A phenylalanine sits on a loop of the bacterial enzyme 2-amino-4-hydroxy-6-hydroxymethyldihydropteridine pyrophosphokinase, among prolines, valines and charged side chains. This patch is the target of a 64-residue minibinder. All structures here are computed, as is every verdict on whether a change helps binding; nothing is measured.

Target sequence: MVRKILNGIYCYIGIGSNLGDALQNCRDAVYRLSQIRATQLTGVSSFYKSEPVGIENQDWFVNAVVEIKTGLTPNELLHALQSIENAMGRKREIKGGPRIIDLDLLFYGQDIIDEPDLQVPHPEIHKRRFVLEPLNEVASYFIHPVFGVSVRGLKDRLNDRKIVEYLSPSLFQNVKQDGRVPGKNNYTGQSR

Starting binder: MSKAFRLYLKSLEEGDGTELYDYLRDDLGLSARQAFRVAIRVAKNPPEDSEVIESYIDRIAAED

Folding the sequences together gives this model.
């Protein structure tokens, strides 16, 4: 059972897969994210399928966003995400093959980080419907620390016409929904 | 007044910095990292005029 973290930073992680059983890969990734040390899973969006960009005949993606509360530093969290990607890639692929899961650090609280291998917030959130649709489920009122626009505002202004469709609910969403009163959550306190 | 500065001023009025970012990416051809770094610099050090924001753009474009 996931332990609650009393002190920590709310972060948002993008999840994507278009190889093999993409939905199951995303569900497995949610579970693995819940197991990161010093980290509590606090929100999981629905899963969406999304139209691939730029490559014809590519399988559609399954996408989701999770909210976590973590005591890890940004670089510790990045390394934990990379470890999950590598572990899941090794289960399906021989070494050096394509990854079966992508994990993106979208936000680390209100921090702005610009390092050679870590940019937070992710620079292209505002252009990607497959990020904004699930992100809006868990962080609608969160203010983008660089652009000054809420996630809802970014989604409402997006002109991207790529198809992003609801696919299924999250299995871990039941824990969040059972333990929280709708409209009262500590997530909005961080998002504002 | 340069277009970058006009878009910056528009971003203040509308509370939306994405149009300036998109101009840097699409019209000026900056990489995502470069455009994001300009957006960060503008947020932390508000430019007073066109010359200042253009210097941010020029310096960051040259770093890469």
């Amino acid at each position: 059972m996931v332990r609650k973290i009393l002190n920590g930073i709310y972060c948002y992680i993008g999840i994507g897969s278009n190889l093999g059983d993409a939905l199951q890969n995303c569900r497995d990734a949610v579970y693995r994210l819940s197991q990161i040390r010093a980290t509590q899973l606090t929100g999981v969006s629905s899963f969406y399928k999304s139209e691939p960009v730029g490559i014809e005949n590519q399988d559609w993606f399954v996408n989701a966003v999770v909210e976590i509360k973590t005591g890890l530093t940004p670089n510790e969290l990045l390394h934990a995400l990379q470890s999950i990607e590598n572990a899941m890639g090794r289960k399906r692929e021989i070494k050096g093959g394509p990854r079966i899961i992508d994990l993106d650090l979208l936000f680390y609280g209100q921090d702005i980080i610009d390092e050679p291998d870590l940019q937070v917030p992710h620079p292209e959130i505002h252009k990607r419907r497959f990020v904004l649709e699930p992100l809006n489920e868990v962080a609608s009122y969160f203010i983008h620390p660089v652009f000054g626009v809420s996630v809802r505002g970014l989604k409402d202004r997006l002109n991207d016409r790529k198809i992003v469709e609801y696919l299924s609910p999250s299995l871990f969403q039941n824990v969040k929904q059972d333990g929280r009163v709708p409209g009262k959550n500590n997530y909005t306190g961080q998002s504002r | 007044m340069s277009k970058a500065f006009r878009l910056y001023l528009k971003s203040l009025e509308e509370g939306d910095g994405t149009e300036l970012y998109d101009y840097l990416r699409d019209d000026l051809g900056l990489s995502a990292r470069q455009a994001f770094r300009v957006a960060i610099r503008v947020a932390k050090n508000p430019p007073e005029d066109s010359e200042v924001i253009e210097s941010y753009i020029d310096r960051i474009a040259a770093e890469d």

The binder faces that phenylalanine, Phe147, and its neighbours with its second and third helices and a loop. Residues numbered above 100 belong to the target, and the rest to the binder. Each mutant is made from, and compared with, the best design so far, called the parent sequence.

## Gly17 to phenylalanine

What does G17F do in the binder's second helix? The mutant scores about level with the parent sequence and is not kept. The backbone hydrogen bond from Gly17 to the target's Phe147 survives, and the new ring packs against that residue too. Extra contact evidently need not bring a gain.

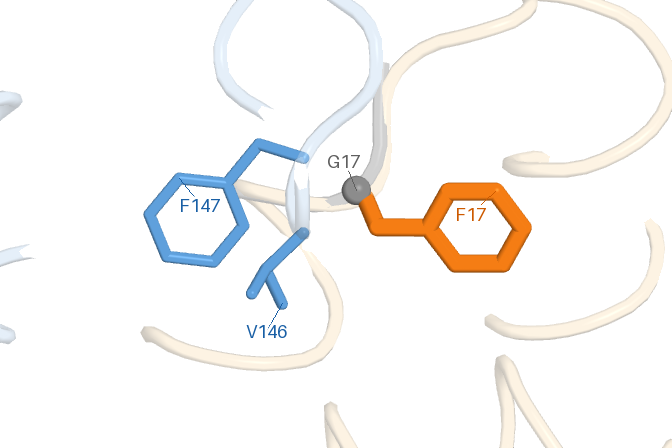
G17F beside Val146 and Phe147, with the old side chain gray, the new one orange and target residues blue. Each close-up shows one of several predicted models, with close polar atoms joined by dashes; the text counts only contacts that most of the models share.

## Arg33 to glycine

How does the third helix respond to R33G? Computed binding hardly moves, and arginine stays. Glycine gives up a salt bridge to the target's Asp114 and only grazes Gln119, while the binder's Tyr21 gains packing on Pro123. The bridge seems dispensable, perhaps because Arg37 also pairs with Asp114.

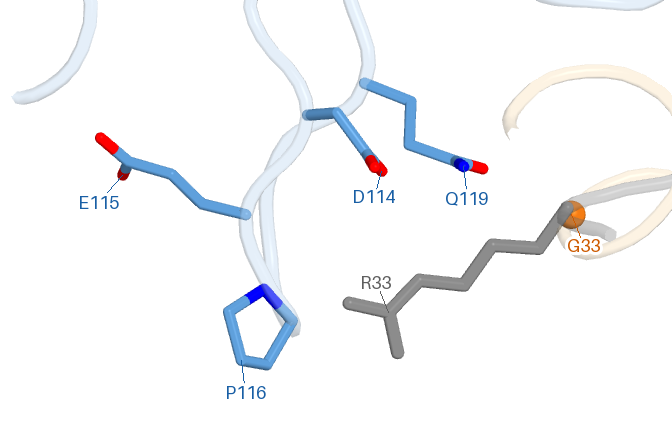
R33G with target residues Asp114, Glu115, Pro116 and Gln119.

## Tyr21 to isoleucine

What follows from Y21I in the second helix? This mutant is predicted to bind far worse and is dropped. Tyrosine hydrogen-bonds to the target's Glu124 and the backbone of Pro123, and packs against Glu124, His126 and Phe147. The mutant cannot be placed reliably, but isoleucine has neither ring nor hydroxyl, a likely reason for the loss.

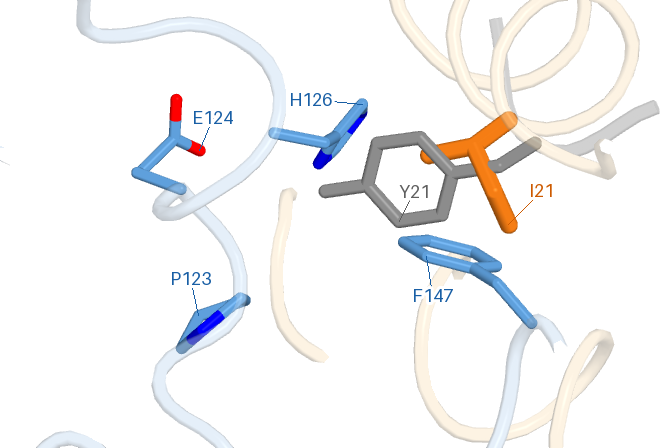
Y21I with target residues Pro123, Glu124, His126 and Phe147.

## Asp22 to leucine

How does D22L fare, one position along? It scores below the parent sequence, which stands. Aspartate forms a hydrogen bond with the target's His126 and a salt bridge with Lys127. Leucine's hydrocarbon side chain can make neither, though the mutant's position on the target is uncertain.

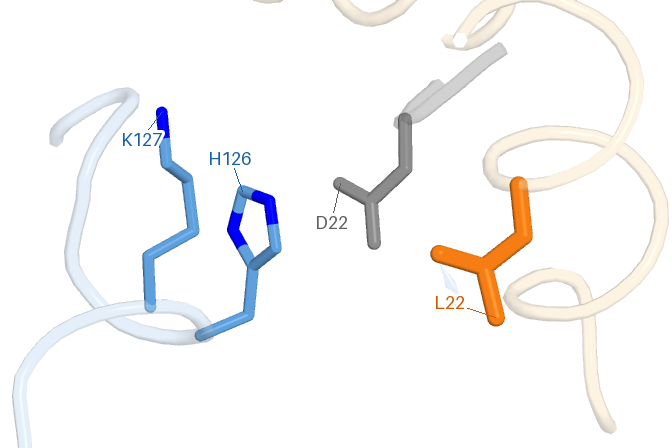
D22L near the target's His126 and Lys127.

## Gly15 and Tyr21

What do G15F and Y21N do together? Computed binding goes down, and neither is kept. Gly15, in the binder's loop, only brushes the target's Phe147, Gly148 and Val149, and the mutant has no dependable modelled arrangement. Asparagine is probably too short to stand in for tyrosine, but the added phenylalanine may also contribute.

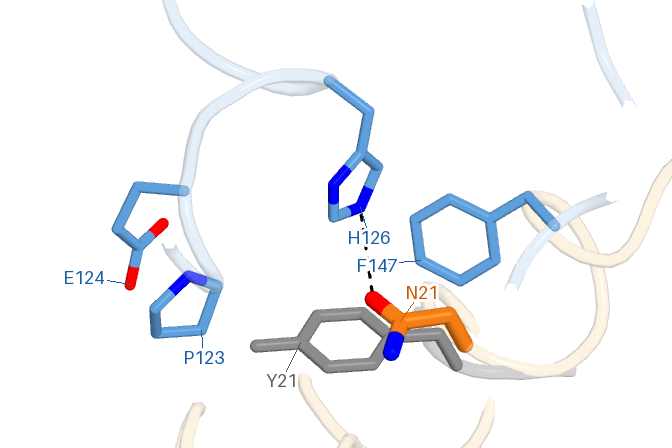
Y21N with target residues Pro123, Glu124, His126 and Phe147.

## Asp16 and Asp22

What comes of pairing D16E with D22P? The mutant is predicted to bind much more weakly and is discarded. Asp16, in the loop, packs against the target's Val149 and forms a salt bridge with Arg157. Glutamate lengthens that side chain, while proline removes the charge at 22 and may distort the helix. The new contacts are unclear, and either change could be responsible.

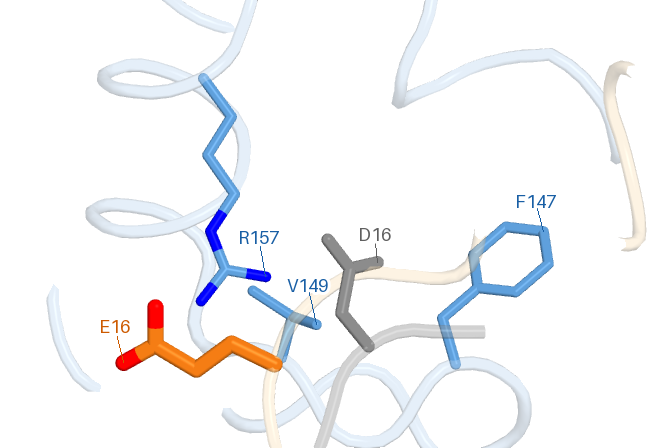
D16E, with the mutant overlaid on the earlier design's pose, near Phe147, Val149 and Arg157.

## Phe36 to methionine

What is the effect of F36M in the third helix? Computed binding goes up, and this becomes the parent sequence. Phenylalanine rests on the target's Pro121, Pro123 and Val146; methionine trades Pro121 for Gln119 and Phe147. The binder's Ala32 now packs on Pro123, and Arg33 gains a backbone hydrogen bond with Gln119. A slim, flexible side chain may let the helix settle more snugly.

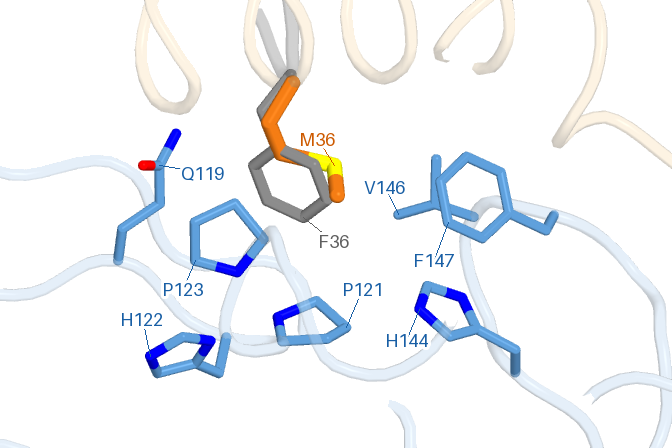
F36M among target residues including Gln119, Pro121, Pro123, Val146 and Phe147.

## Gly17 and Leu24

How do G17S and L24V combine in the second helix? The mutant scores above the parent sequence, and both changes carry forward. Ser17 only skims the target's Val146 and Phe147, without glycine's backbone hydrogen bond, and neither leucine nor valine at 24 keeps steady contact with the target. The contacts do not explain the gain, and neither change can be credited alone.

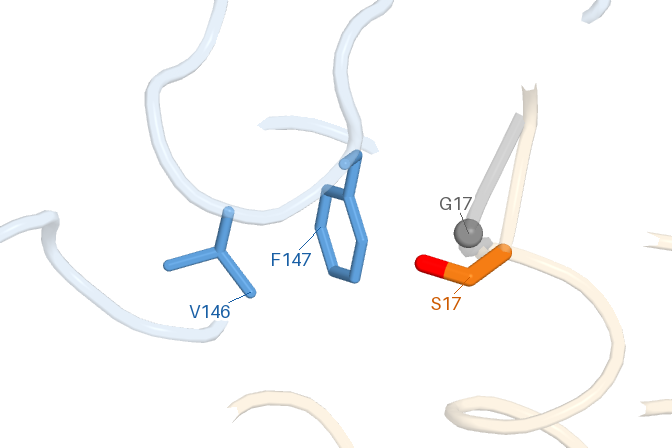
G17S next to the target's Val146 and Phe147.

## Asp22 to glutamate

What happens with D22E, which keeps the negative charge? Computed binding goes down sharply, so aspartate remains. Where Asp22 engages the target's His126 and Lys127, the mutant yields no trustworthy placement. Since leucine also scores lower, this position appears to need both aspartate's charge and its short reach.

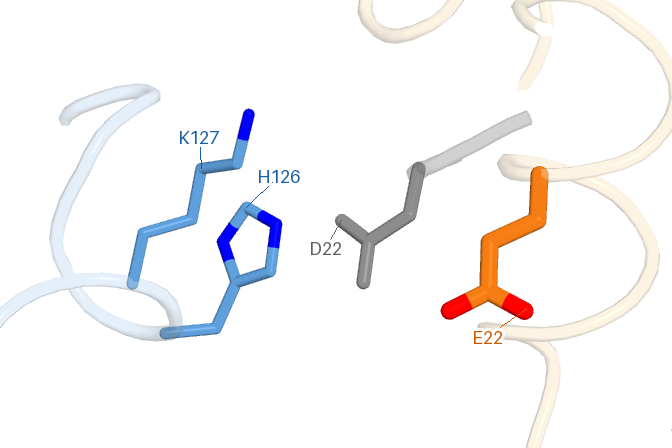
D22E near the target's His126 and Lys127.

## Met36 to isoleucine

How does M36I, one hydrophobic residue for another, compare? It scores far below the parent sequence and is set aside. Isoleucine still packs against the target's Pro123, Val146 and Phe147, but loses Gln119, and Arg33's backbone hydrogen bond with Gln119 goes too. Phenylalanine also lacks these links, which suggests that methionine's unbranched shape is what suits the spot.

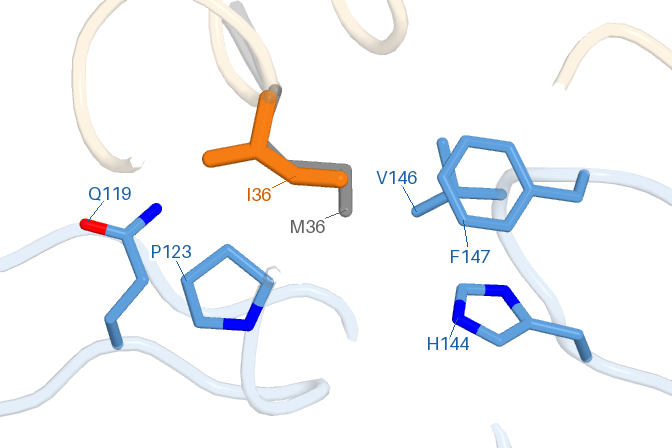
M36I with target residues Gln119, Pro123, His144, Val146 and Phe147.

## Arg33 and Arg37

What results from R33Q and R37Q in the third helix? The mutant is predicted to bind worse, and both arginines stay. Their salt bridges to the target's Asp114 become neutral hydrogen bonds, and position 33 loses its bonds to the backbone of Glu115 and Pro116 and its backbone bond with Gln119. As R33G is tolerated, Asp114 may simply need some positive partner, though Arg37 is not tested alone.

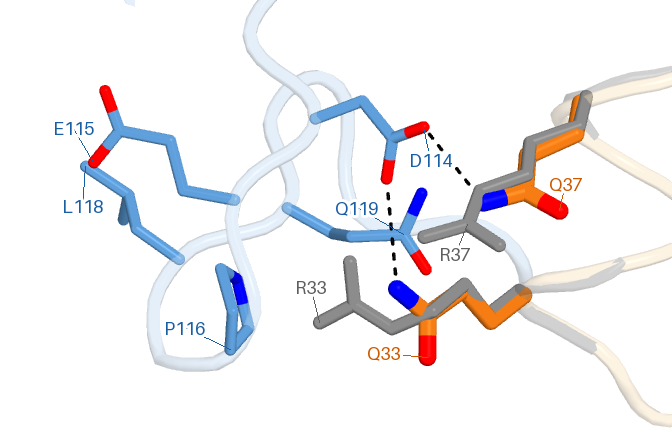
R33Q and R37Q with target residues Asp114, Glu115, Pro116, Leu118 and Gln119.

## Asp16 and Arg33

Where do D16E and R33E lead? Computed binding goes down steeply, and both are left behind. Glu16 loses the salt bridge to the target's Arg157. Glu33 loses the one to Asp114 and brings negative charge toward an acidic stretch. The binder's Thr18 gains a hydrogen bond to Arg157, but Tyr21 and Asp22 lose theirs to Glu124 and His126. Charge repulsion is plausible, yet D16E appears in an earlier large drop too, so the cause is unsettled.

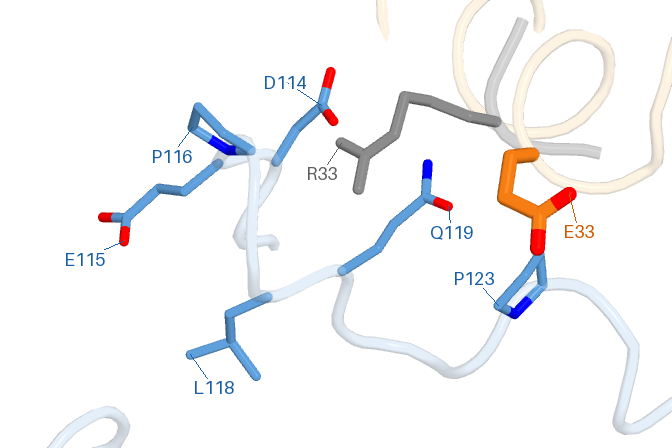
R33E among target residues including Asp114, Glu115, Gln119 and Pro123.

## Tyr21 to glutamine

What does the polar replacement Y21Q do? It is predicted to bind far more weakly, and tyrosine is retained. The mutant's placement is unreliable. Glutamine can form hydrogen bonds but has no ring to lay against the target's Pro123, His126 and Phe147. Together with isoleucine and asparagine, this suggests a need for tyrosine's combination of flat surface and polar tip.

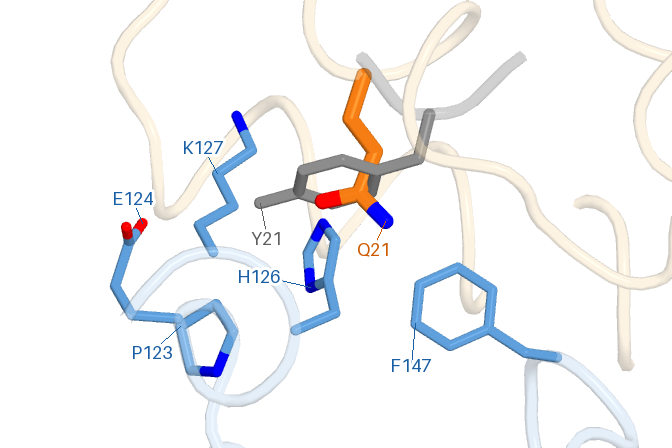
Y21Q with target residues Pro123, Glu124, His126, Lys127 and Phe147.

## Ala43 to leucine

How does A43L, further along the third helix, perform? The mutant is predicted to bind more tightly and becomes the parent sequence. Alanine makes no lasting contact, whereas leucine just reaches the target's Ile112, Pro145 and Val146. It may extend the hydrophobic patch or steady the binder itself; such light contact leaves the reason open.

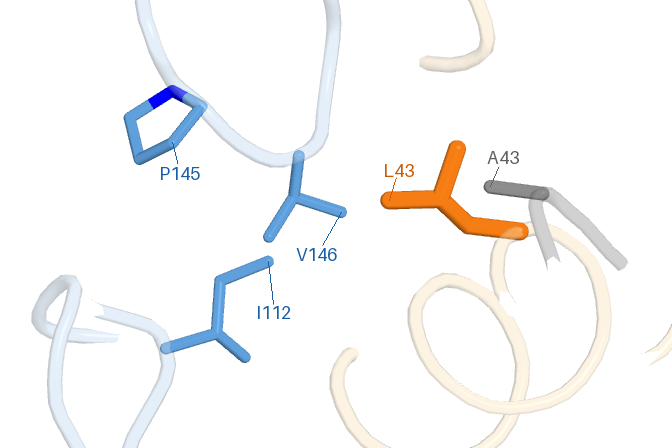
A43L facing the target's Ile112, Pro145 and Val146.

## Arg33 to histidine

What difference does R33H make? Computed binding is essentially unchanged, so the parent sequence holds. Histidine gives up the target's Asp114, Glu115 and Pro116, but keeps its hold on Gln119 and adds another hydrogen bond there. As with glycine, this salt bridge looks optional while Arg37 is present.

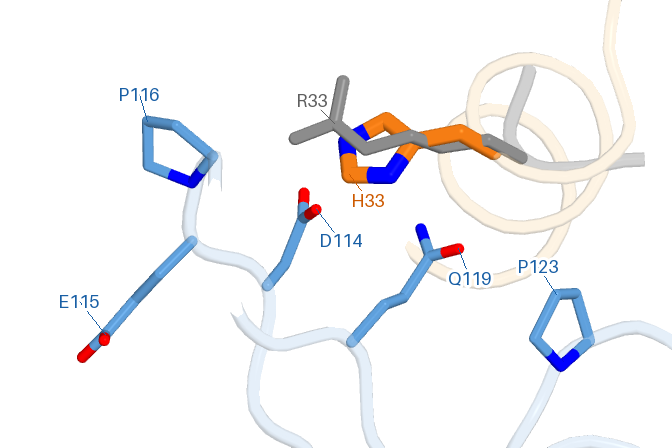
R33H with target residues Asp114, Glu115, Pro116, Gln119 and Pro123.

## Thr18 to isoleucine

What does T18I bring to the second helix? It scores about the same as the parent sequence and is not adopted. Like threonine, isoleucine packs against the target's His126 and Phe147. The binder's Asp16 gains contact with Phe147, while Tyr21 and Asp22 lose hydrogen bonds to Glu124 and His126, and Asp26 loses its salt bridge to Lys127. Added packing may offset these losses, or those individual bonds may matter little.

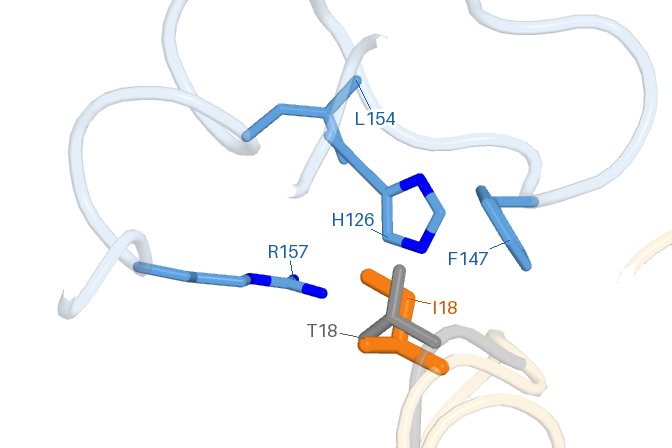
T18I with target residues His126, Phe147, Leu154 and Arg157.

## The resulting design

The best design carries G17S, L24V, F36M and A43L. It is predicted to bind far better than the starting binder, with a confidently modelled interface.

Final binder: MSKAFRLYLKSLEEGDSTELYDYVRDDLGLSARQAMRVAIRVLKNPPEDSEVIESYIDRIAAED

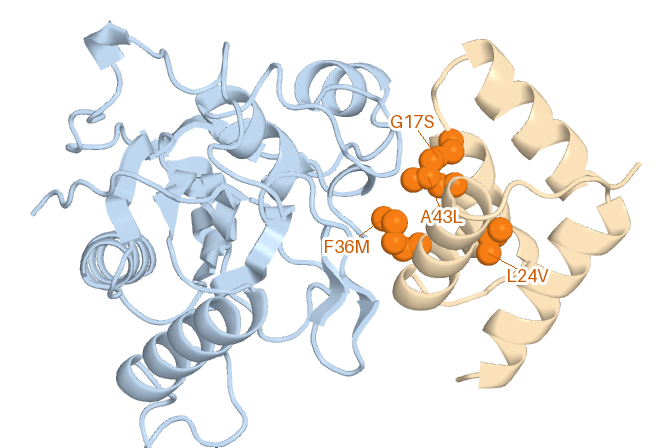
The final complex, with the target pale blue, the binder pale orange and side chains that differ from the start as orange spheres.

The predictions favor a binder that covers the target's Pro123, Val146 and Phe147 with well-fitting side chains. That means tyrosine at 21, combining ring packing with hydrogen bonds, and flexible methionine at 36, reaching toward Gln119. Ile40 packs on Ile112 and Val146, and leucine is preferred to alanine at 43. Ser17 and Val24 are favored as a pair.

Around this core, the predictions favor matching charges: a short aspartate at 22 for His126 and Lys127, and a positive partner for Asp114, probably Arg37. Asp16, opposite Arg157, is best retained, although it is never changed alone. Positions 17, 18 and 33 allow some variety.

The changes to avoid, on these predictions, are replacing the tyrosine at 21 with a smaller side chain, lengthening or neutralizing Asp22, putting branched isoleucine at 36, removing both arginines beside Asp114, and combining glutamates at 16 and 33.